Biochemist: A tyrosine on a helix near the C-terminus marks our site on an Immunity protein 63 domain-containing protein from Gimesia.

The target reads: MIDYENLAKICNEEFEPIKNKYGFEDFYPCGTKYTPKAFAKNETTGILFEYEMRENCISEFLYRLPEGDFEPTRKDGTRINSNEFYDILDLLSLRNSTESDSNNSTGFIDESLNKTINSYLEITLRHAEDILCGDFSVFAELKKIVIARAKKYGVQLRRT

The starting minibinder, our first template, reads: MKLRFTLKDGETFEVESDDIDRLLEVFEEFAKKNGISEEEFKQIRRFIRYADNHPEDAIIDITL

This is the structural model for those sequences.
Amino acid sequence: MIDYENLAKICNEEFEPIKNKYGFEDFYPCGTKYTPKAFAKNETTGILFEYEMRENCISEFLYRLPEGDFEPTRKDGTRINSNEFYDILDLLSLRNSTESDSNNSTGFIDESLNKTINSYLEITLRHAEDILCGDFSVFAELKKIVIARAKKYGVQLRRT
Amino acid sequence: MKLRFTLKDGETFEVESDDIDRLLEVFEEFAKKNGISEEEFKQIRRFIRYADNHPEDAIIDITL
């Protein structure tokens, strides 16, 4: 069973190259025992991993941080964030110039959590360097992808 | 968070909860009853989880 401390430990092990190259802090465990999460940030950018039990998959989200001080999720699992964030798999779909990477970019835990997280490292290093350095110009294209998907499936988000 | 479904005949159905697992459960039952494809179900579920990560109250309108 994946819990939030084990998730954070593995994220720290596998994402060591990101931490060293882009100045990210250690991933810390957050969420709940039913929705394990692990989050790390540098001055501009947050990386959140989330385990989804129903699909047995890990998702990676990239967050734009206001001024670098904001935490999108507290350690107790409460959400404090309304900032822009996007699923790295949408970035992959935008930037993948060949079909070789797209067939297995699902986040499904097939062999081990370590291997799944490491596959996210490869995607992140190949495609997300601008975002890791605080260049969020691509977020406009990611927003278009999310909006088009919402329209395709008849979904609207509204404020009350 | 509130889910609002608009059926093909125009009838609406709502459920409101702060428990995302309950909302996902309701959506799963709704999807089975209304013949939503597996791919459509997965993609709409992504939006339900996306909305749950926002601090502001949200209504998710799902039109079949």

Structural biologist: Every structure and binding outcome here is predicted, with nothing measured. Swapped residues are the binder's, and the partners they touch are the target's.

Biochemist: The first round is F47W/D52V/D61N. On the binder's second helix, Phe47 nestles against Val146, Arg149, Ala150 and Val155, and Asp52 pairs with Arg79. On its third strand, Asp61 pairs with Arg158. What's the verdict?

Structural biologist: Unfavorable: weaker predicted binding, with no reliable placement. Crowding by tryptophan or the loss of salt bridges could be responsible.

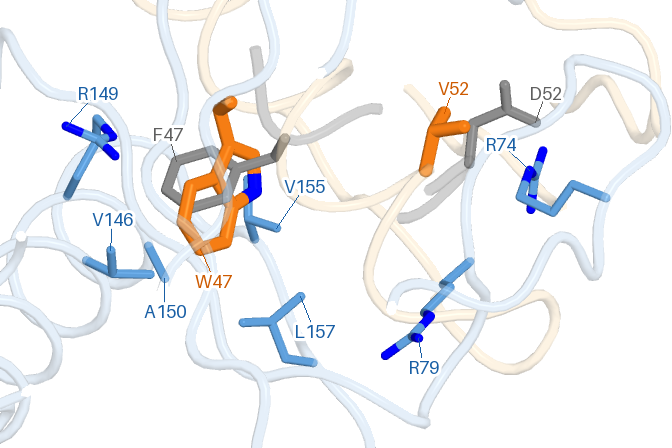
F47W and D52V near target Arg149 and Arg79, with old side chains gray, new ones orange and target residues blue. Only one of the repeated predictions is pictured each time, with dashes for its possible hydrogen bonds; the description keeps to bonds found in a majority of the models.

Biochemist: Q43R/N53Q changes second-helix residues lying against Arg149 and Tyr153, and against Phe85, respectively. Does binding go down?

Structural biologist: Yes, it is predicted to drop. The arrangement is uncertain, but target Arg149 might repel the new arginine.

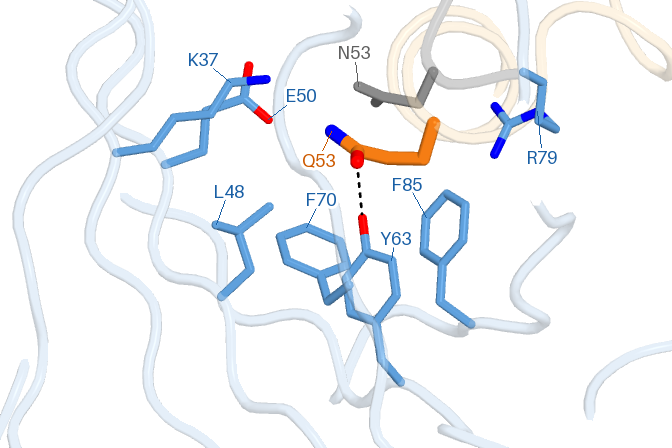
N53Q near target Lys37, Glu50 and Phe85.

Biochemist: Binder Arg45 forms a salt bridge with Glu52, as Arg46 does with Asp87 and Asp90. Does R45K/R46T do anything?

Structural biologist: It weakens modelled binding, and no clear complex emerges. Threonine may be too short to reach those aspartates.

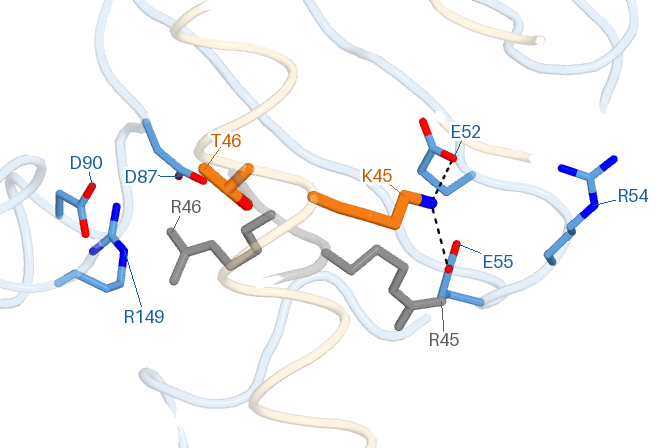
R45K and R46T near target Glu52, Asp87 and Asp90.

Biochemist: R45Y/D52L/D61W replaces the charged partners of target Glu52, Arg79 and Arg158. Is binding preserved?

Structural biologist: No, predicted binding is reduced, without a dependable structure. Giving up those salt bridges together is a plausible cause.

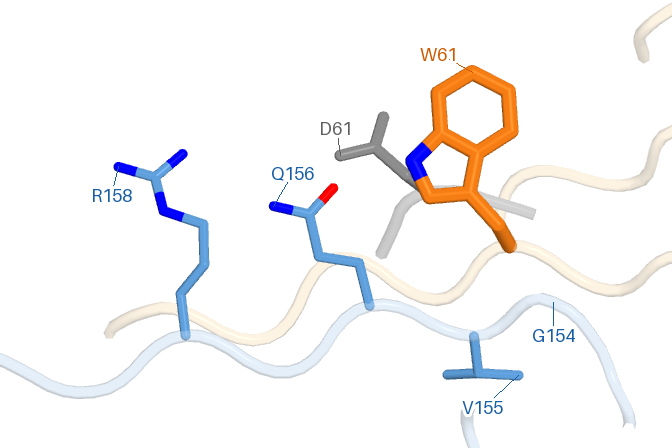
D61W beside target Gln156 and Arg158.

Biochemist: F47Y/I59F alters the ring against target Ala150 and a strand residue whose backbone pairs with Arg158. Does it hold on as well?

Structural biologist: Less well, by prediction. The geometry is unresolved, so the added hydroxyl and the bulkier strand both remain suspects.

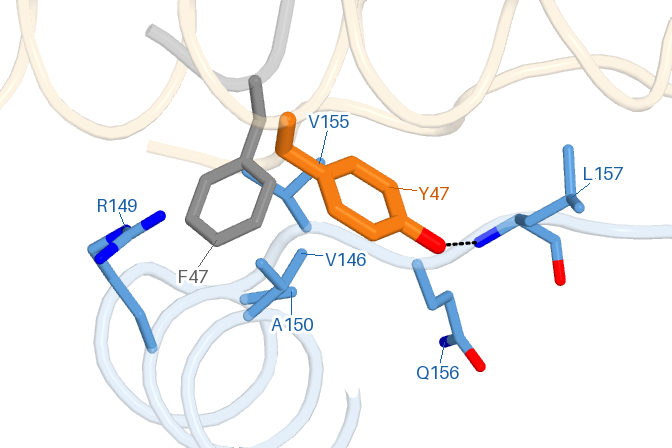
F47Y among target Val146, Arg149, Ala150 and Val155.

Biochemist: Binder Leu24, on the first helix, has no consistent partner, and Glu39 only grazes Tyr153. How does L24R/E39R fare?

Structural biologist: Unfavorably: computed binding weakens, and placement is unclear. The sparse original contacts don't explain it.

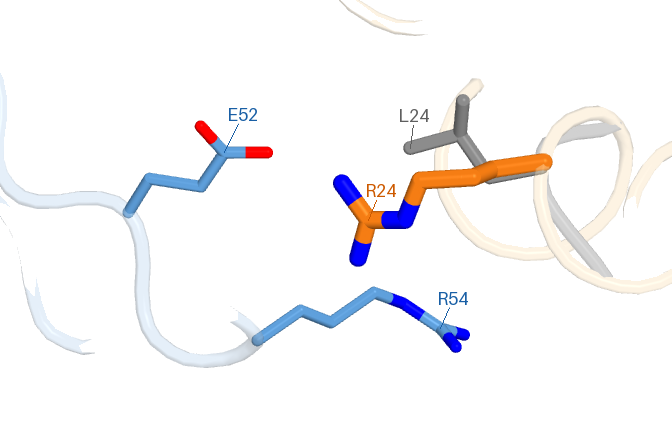
L24R, laid onto the earlier pose, near target Glu52 and Arg54.

Biochemist: I44L/R46F/N53A changes the residues touching Val155, the Asp87 and Asp90 pair, and Phe85. Does binding fall?

Structural biologist: No, it stays about level in the prediction. Without a trustworthy structure I can't say why, and the template stays.

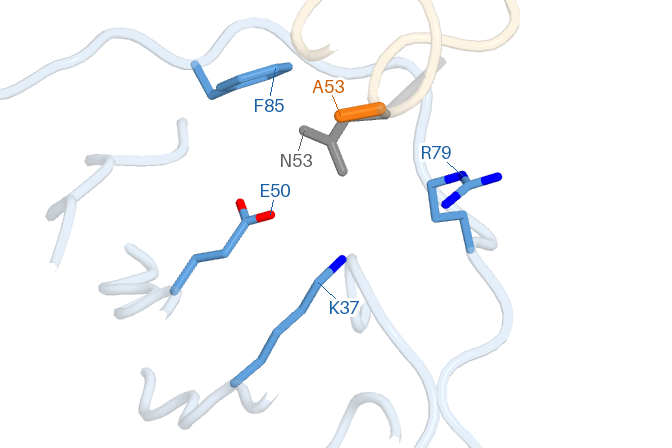
N53A, laid onto the earlier pose, near target Glu50 and Phe85.

Biochemist: E25S/E39L/I60S alters light contacts with Arg54, Tyr153 and the strand from Val155 to Leu157. Any effect?

Structural biologist: Yes, weaker predicted binding, with no settled pose. Serine may remove useful hydrophobic bulk from the binder's strand.

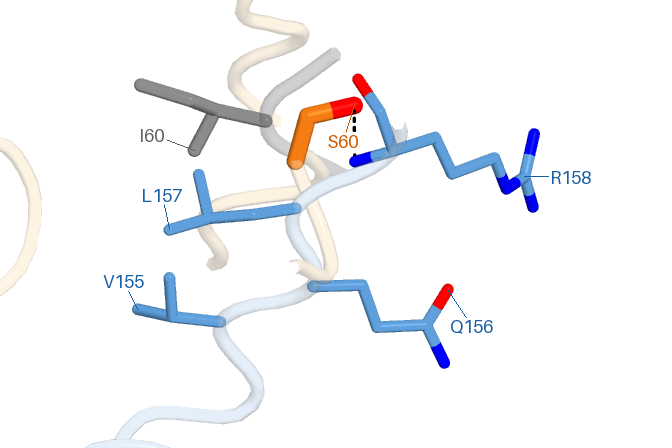
I60S beside target Val155, Gln156 and Leu157.

Biochemist: Binder Asp52 pairs with Arg79, and Pro55, in the following loop, rests on Asn81. Does binding survive D52F/P55A?

Structural biologist: Yes, it is essentially preserved in the model. Phenylalanine lies against Arg79, alanine's backbone hydrogen-bonds to Asn81, and binder Ala58 meets Leu157. These may offset the lost bridge, but neither swap is kept.

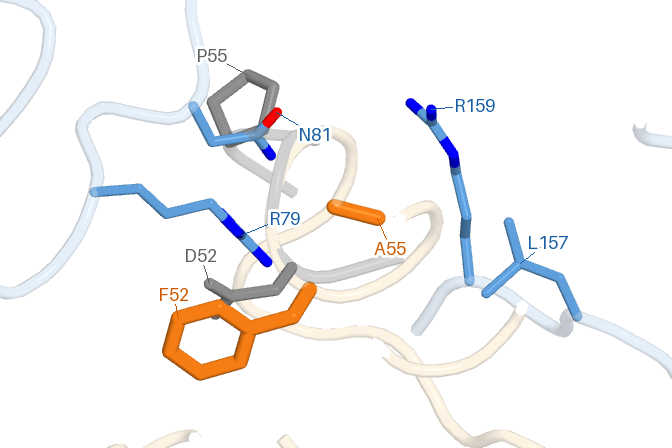
P55A and D52F near target Asn81 and Arg79, with the old binder laid onto the new pose.

Biochemist: E28I/I59F/D61S removes the acids paired with Arg54 and Arg158 and enlarges the side chain against Thr160. Is the grip as good?

Structural biologist: No, it is expected to loosen. No convincing complex appears, though the missing charge pairs could account for it.

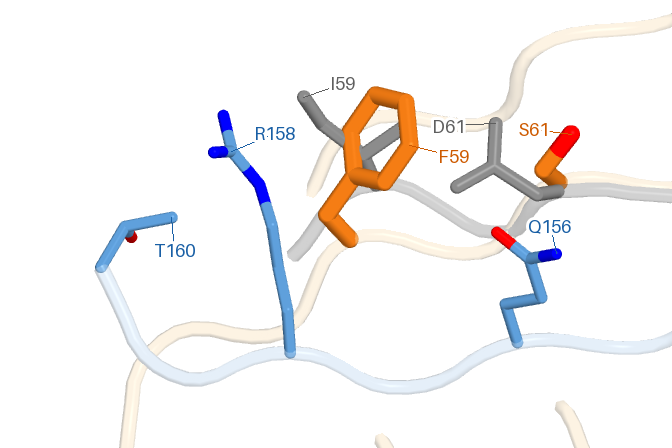
I59F and D61S along target Gln156, Arg158 and Thr160.

Biochemist: Binder Asp21 lacks a stable partner, Ile44 touches Val155, and His54 touches Phe85. What's the verdict on D21Y/I44Y/H54Y?

Structural biologist: Favorable: far stronger predicted binding, and this becomes the template. Tyr21 lies against target Tyr34, Met53 and Arg54, and its first-helix neighbors Ile20, Leu24 and Glu25 join the interface. Tyr44 covers Tyr153 and Val155, hydrogen-bonding to the former's backbone. Tyr54 reaches Asn83, Phe85, Leu157 and Arg159. The larger rings probably fill space left open before, although no single swap can take the credit.

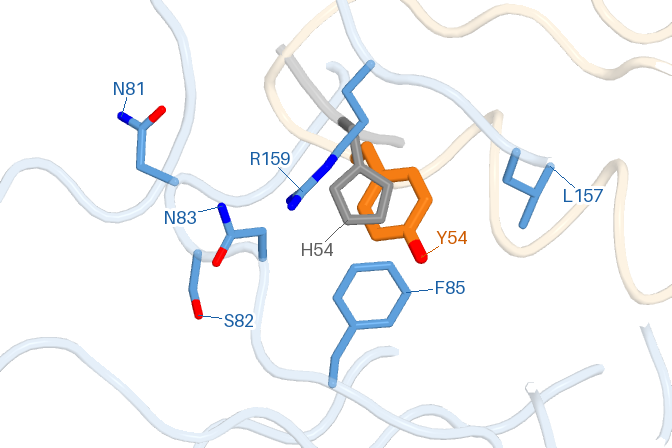
H54Y among target Asn83, Phe85, Leu157 and Arg159.

Biochemist: On that template, Arg46 bridges to Asp87 and Asp90 but sits near target Arg149, while Ile60 touches Leu157. Does R46Q/I60V lower binding?

Structural biologist: No, predicted binding rises, and both swaps enter the template. Gln46 hydrogen-bonds to both aspartates and Arg149, and Val60 still touches Leu157. Binder Phe47 also reaches Leu157 and Glu56 pairs with Arg159, while Arg49 leaves Glu52 and Tyr54 leaves Asn83. An amide both donates and accepts hydrogen bonds, which may suit this patch of mixed charge.

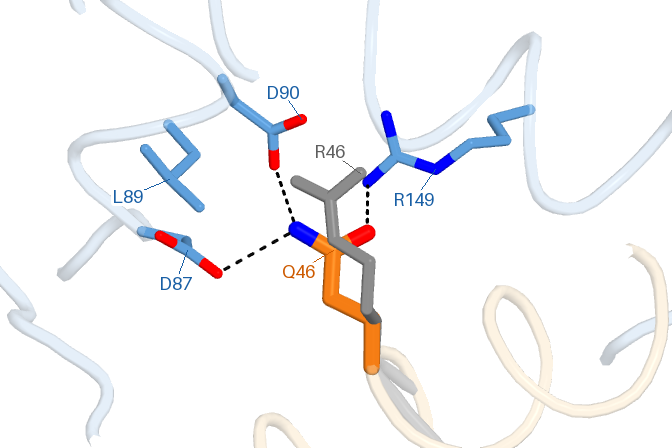
R46Q beside target Asp87, Asp90 and Arg149.

Biochemist: Y21T/R45V/T63S trims the ring against Tyr34, Met53 and Arg54, the partner of Glu52, and a residue backbone-paired with Gly154. Does it matter?

Structural biologist: Not really; it is predicted to be neutral and isn't kept. Thr21 retains Met53, Val45 only skims Glu55, and Ser63 keeps the backbone bond. The contacts don't explain why the losses cost so little.

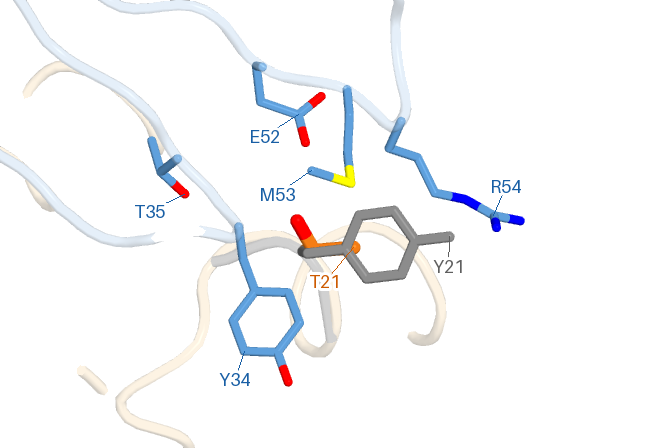
Y21T near target Tyr34, Met53 and Arg54.

Biochemist: Binder Glu28 pairs with Arg54, Gln46 with the mixed patch, and Asp57 with Arg79. Is binding preserved in E28R/Q46R/D57K?

Structural biologist: Essentially, yes, as modelled, so the template stands. Arg28 pairs with Glu55 instead, Arg46 regains the aspartate bridges, and Lys57 keeps backbone bonds to Thr160. Arginine's return at 46 cautions against crediting glutamine alone for the earlier gain.

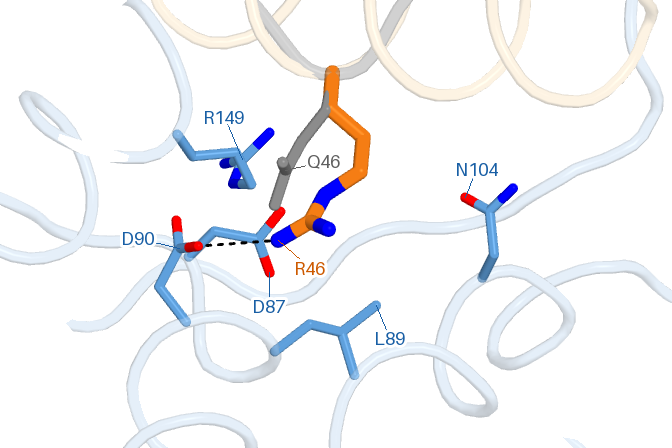
Q46R beside target Asp87, Asp90 and Arg149.

Biochemist: Binder Asp19 brushes Tyr34, Tyr21 leans on it, and Gln43 touches Tyr153. Does D19S/Y21N/Q43E hold on as well?

Structural biologist: Just as well, by prediction, and the template is unchanged. Ser19 has no lasting contact, Asn21 hydrogen-bonds to Tyr34's backbone, and Glu43 adds a bridge to Arg149. Polar contacts may compensate for the missing ring.

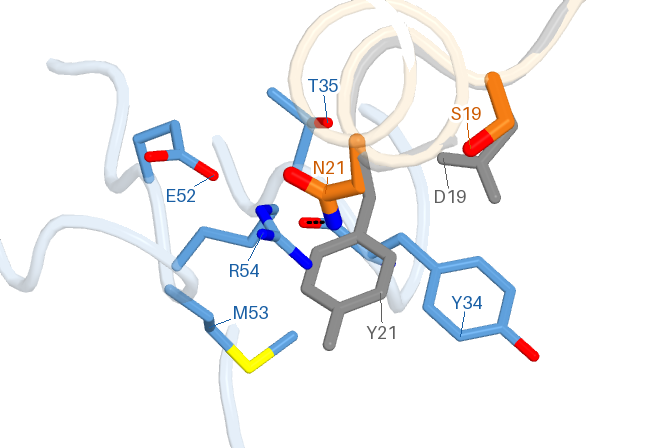
Y21N and D19S near target Tyr34 and Thr35.

Biochemist: Binder Tyr44 covers Tyr153 and Val155, while Pro55 touches Ser82 and Asn83 and bonds through its backbone to Arg74. Your verdict on Y44L/P55A?

Structural biologist: Unfavorable: much weaker predicted binding. Leu44 hardly reaches its partners, Ala55 shifts to Arg159, and binder Gln46 loses its hydrogen bonds. Both replacements appear in earlier neutral rounds, but there leucine replaces isoleucine. I suspect the lost ring, though this round doesn't isolate it.

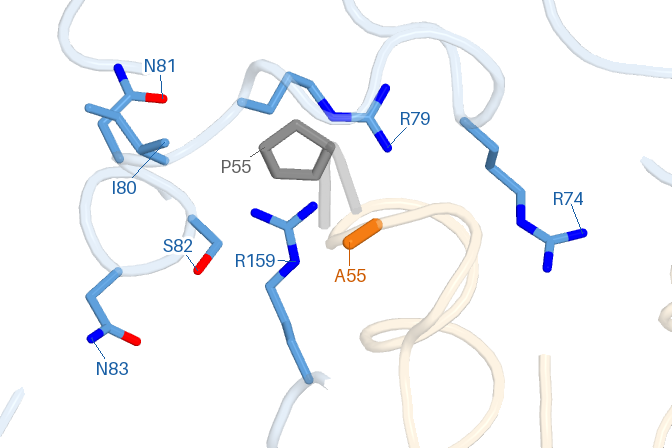
P55A near target Arg74, Ser82, Asn83 and Arg159.

Biochemist: Q46N/F47Y/E56R changes the amide at the mixed patch, the ring against Ala150, and the acid paired with Arg159. Does binding drop?

Structural biologist: Yes, sharply, in the prediction. Asn46 loses the network, probably being too short, and Arg56 loses the bridge. Tyr47 keeps its packing and adds hydrogen bonds to Arg149 and the backbone of Val146 and Ala150, so it isn't clearly the culprit.

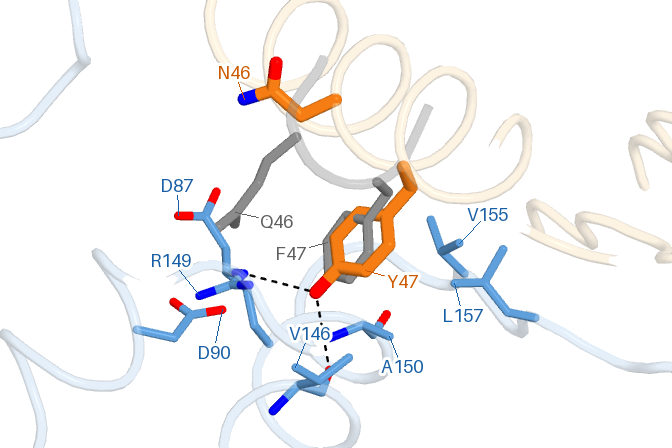
F47Y and Q46N near target Asp87, Asp90, Arg149 and Ala150.

Biochemist: Y21Q/Q43D/D61W alters the partners of target Tyr34, Tyr153 and Arg158. Does that change anything?

Structural biologist: Yes, computed binding weakens greatly, leaving no credible pose. Other rounds tolerate smaller residues at 21, so suspicion falls more on binder Asp43 or Trp61.

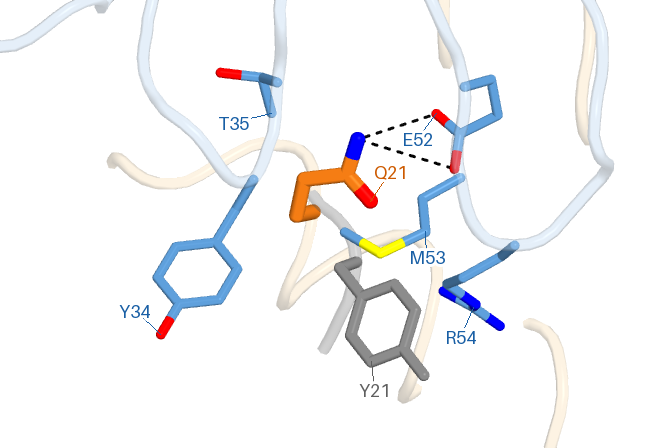
Y21Q near target Tyr34, Met53 and Arg54.

Biochemist: Binder Glu28 pairs with Arg54 but lies near target Glu55, which Phe41 just grazes. Is binding preserved with E28R/F41Y?

Structural biologist: Yes, predicted binding is about the same, and neither swap is kept. Arg28 bridges to Glu55 and Tyr41 hydrogen-bonds to it, apparently an even trade for the Arg54 bridge.

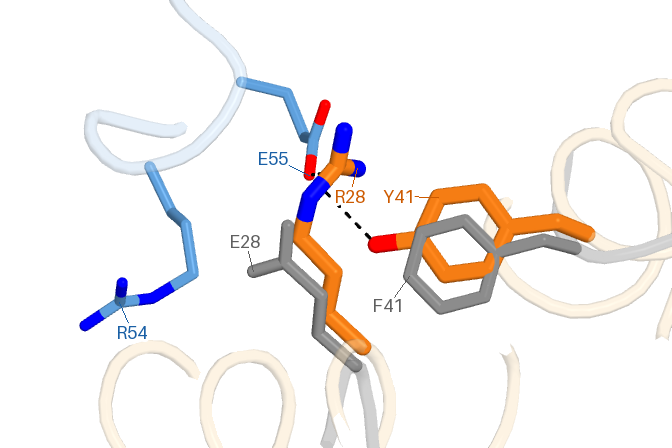
E28R and F41Y beside target Arg54 and Glu55.

Biochemist: Which design comes out best overall?

Structural biologist: The template carrying D21Y/I44Y/R46Q/H54Y/I60V, predicted to bind far better than the start.

Its sequence is: MKLRFTLKDGETFEVESDDIYRLLEVFEEFAKKNGISEEEFKQYRQFIRYADNYPEDAIVDITL

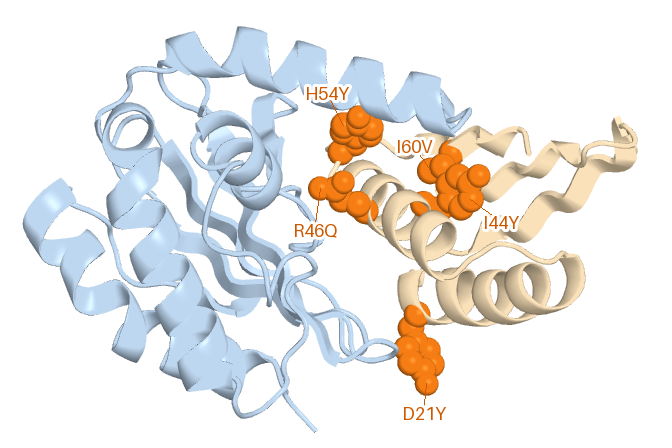
The final complex, with the target pale blue, the binder pale orange and side chains that differ from the start as orange spheres.

Biochemist: So what does this target want from a binder?

Structural biologist: The predictions favor an aromatic center: binder Tyr44 against Tyr153 and Val155, Phe47 against Ala150 and Leu157, and Tyr50 and Tyr54 around Phe85. Tyrosine at 21 extends the interface, though variants with threonine or asparagine there hold level. Position 46 suits a long polar side chain, glutamine or arginine, that reaches target Asp87 and Asp90. Binder residues 59, 61 and 63 pair through their backbones with the target's C-terminal stretch, with valine at 60 against Leu157 and acids at 56 and 61 facing Arg159 and Arg158.

They disfavor variants that shrink binder Tyr44, put asparagine or threonine at 46, enlarge Phe47 or Ile59, or replace Asp61. Each of those swaps comes bundled with others, so its individual cost remains an inference.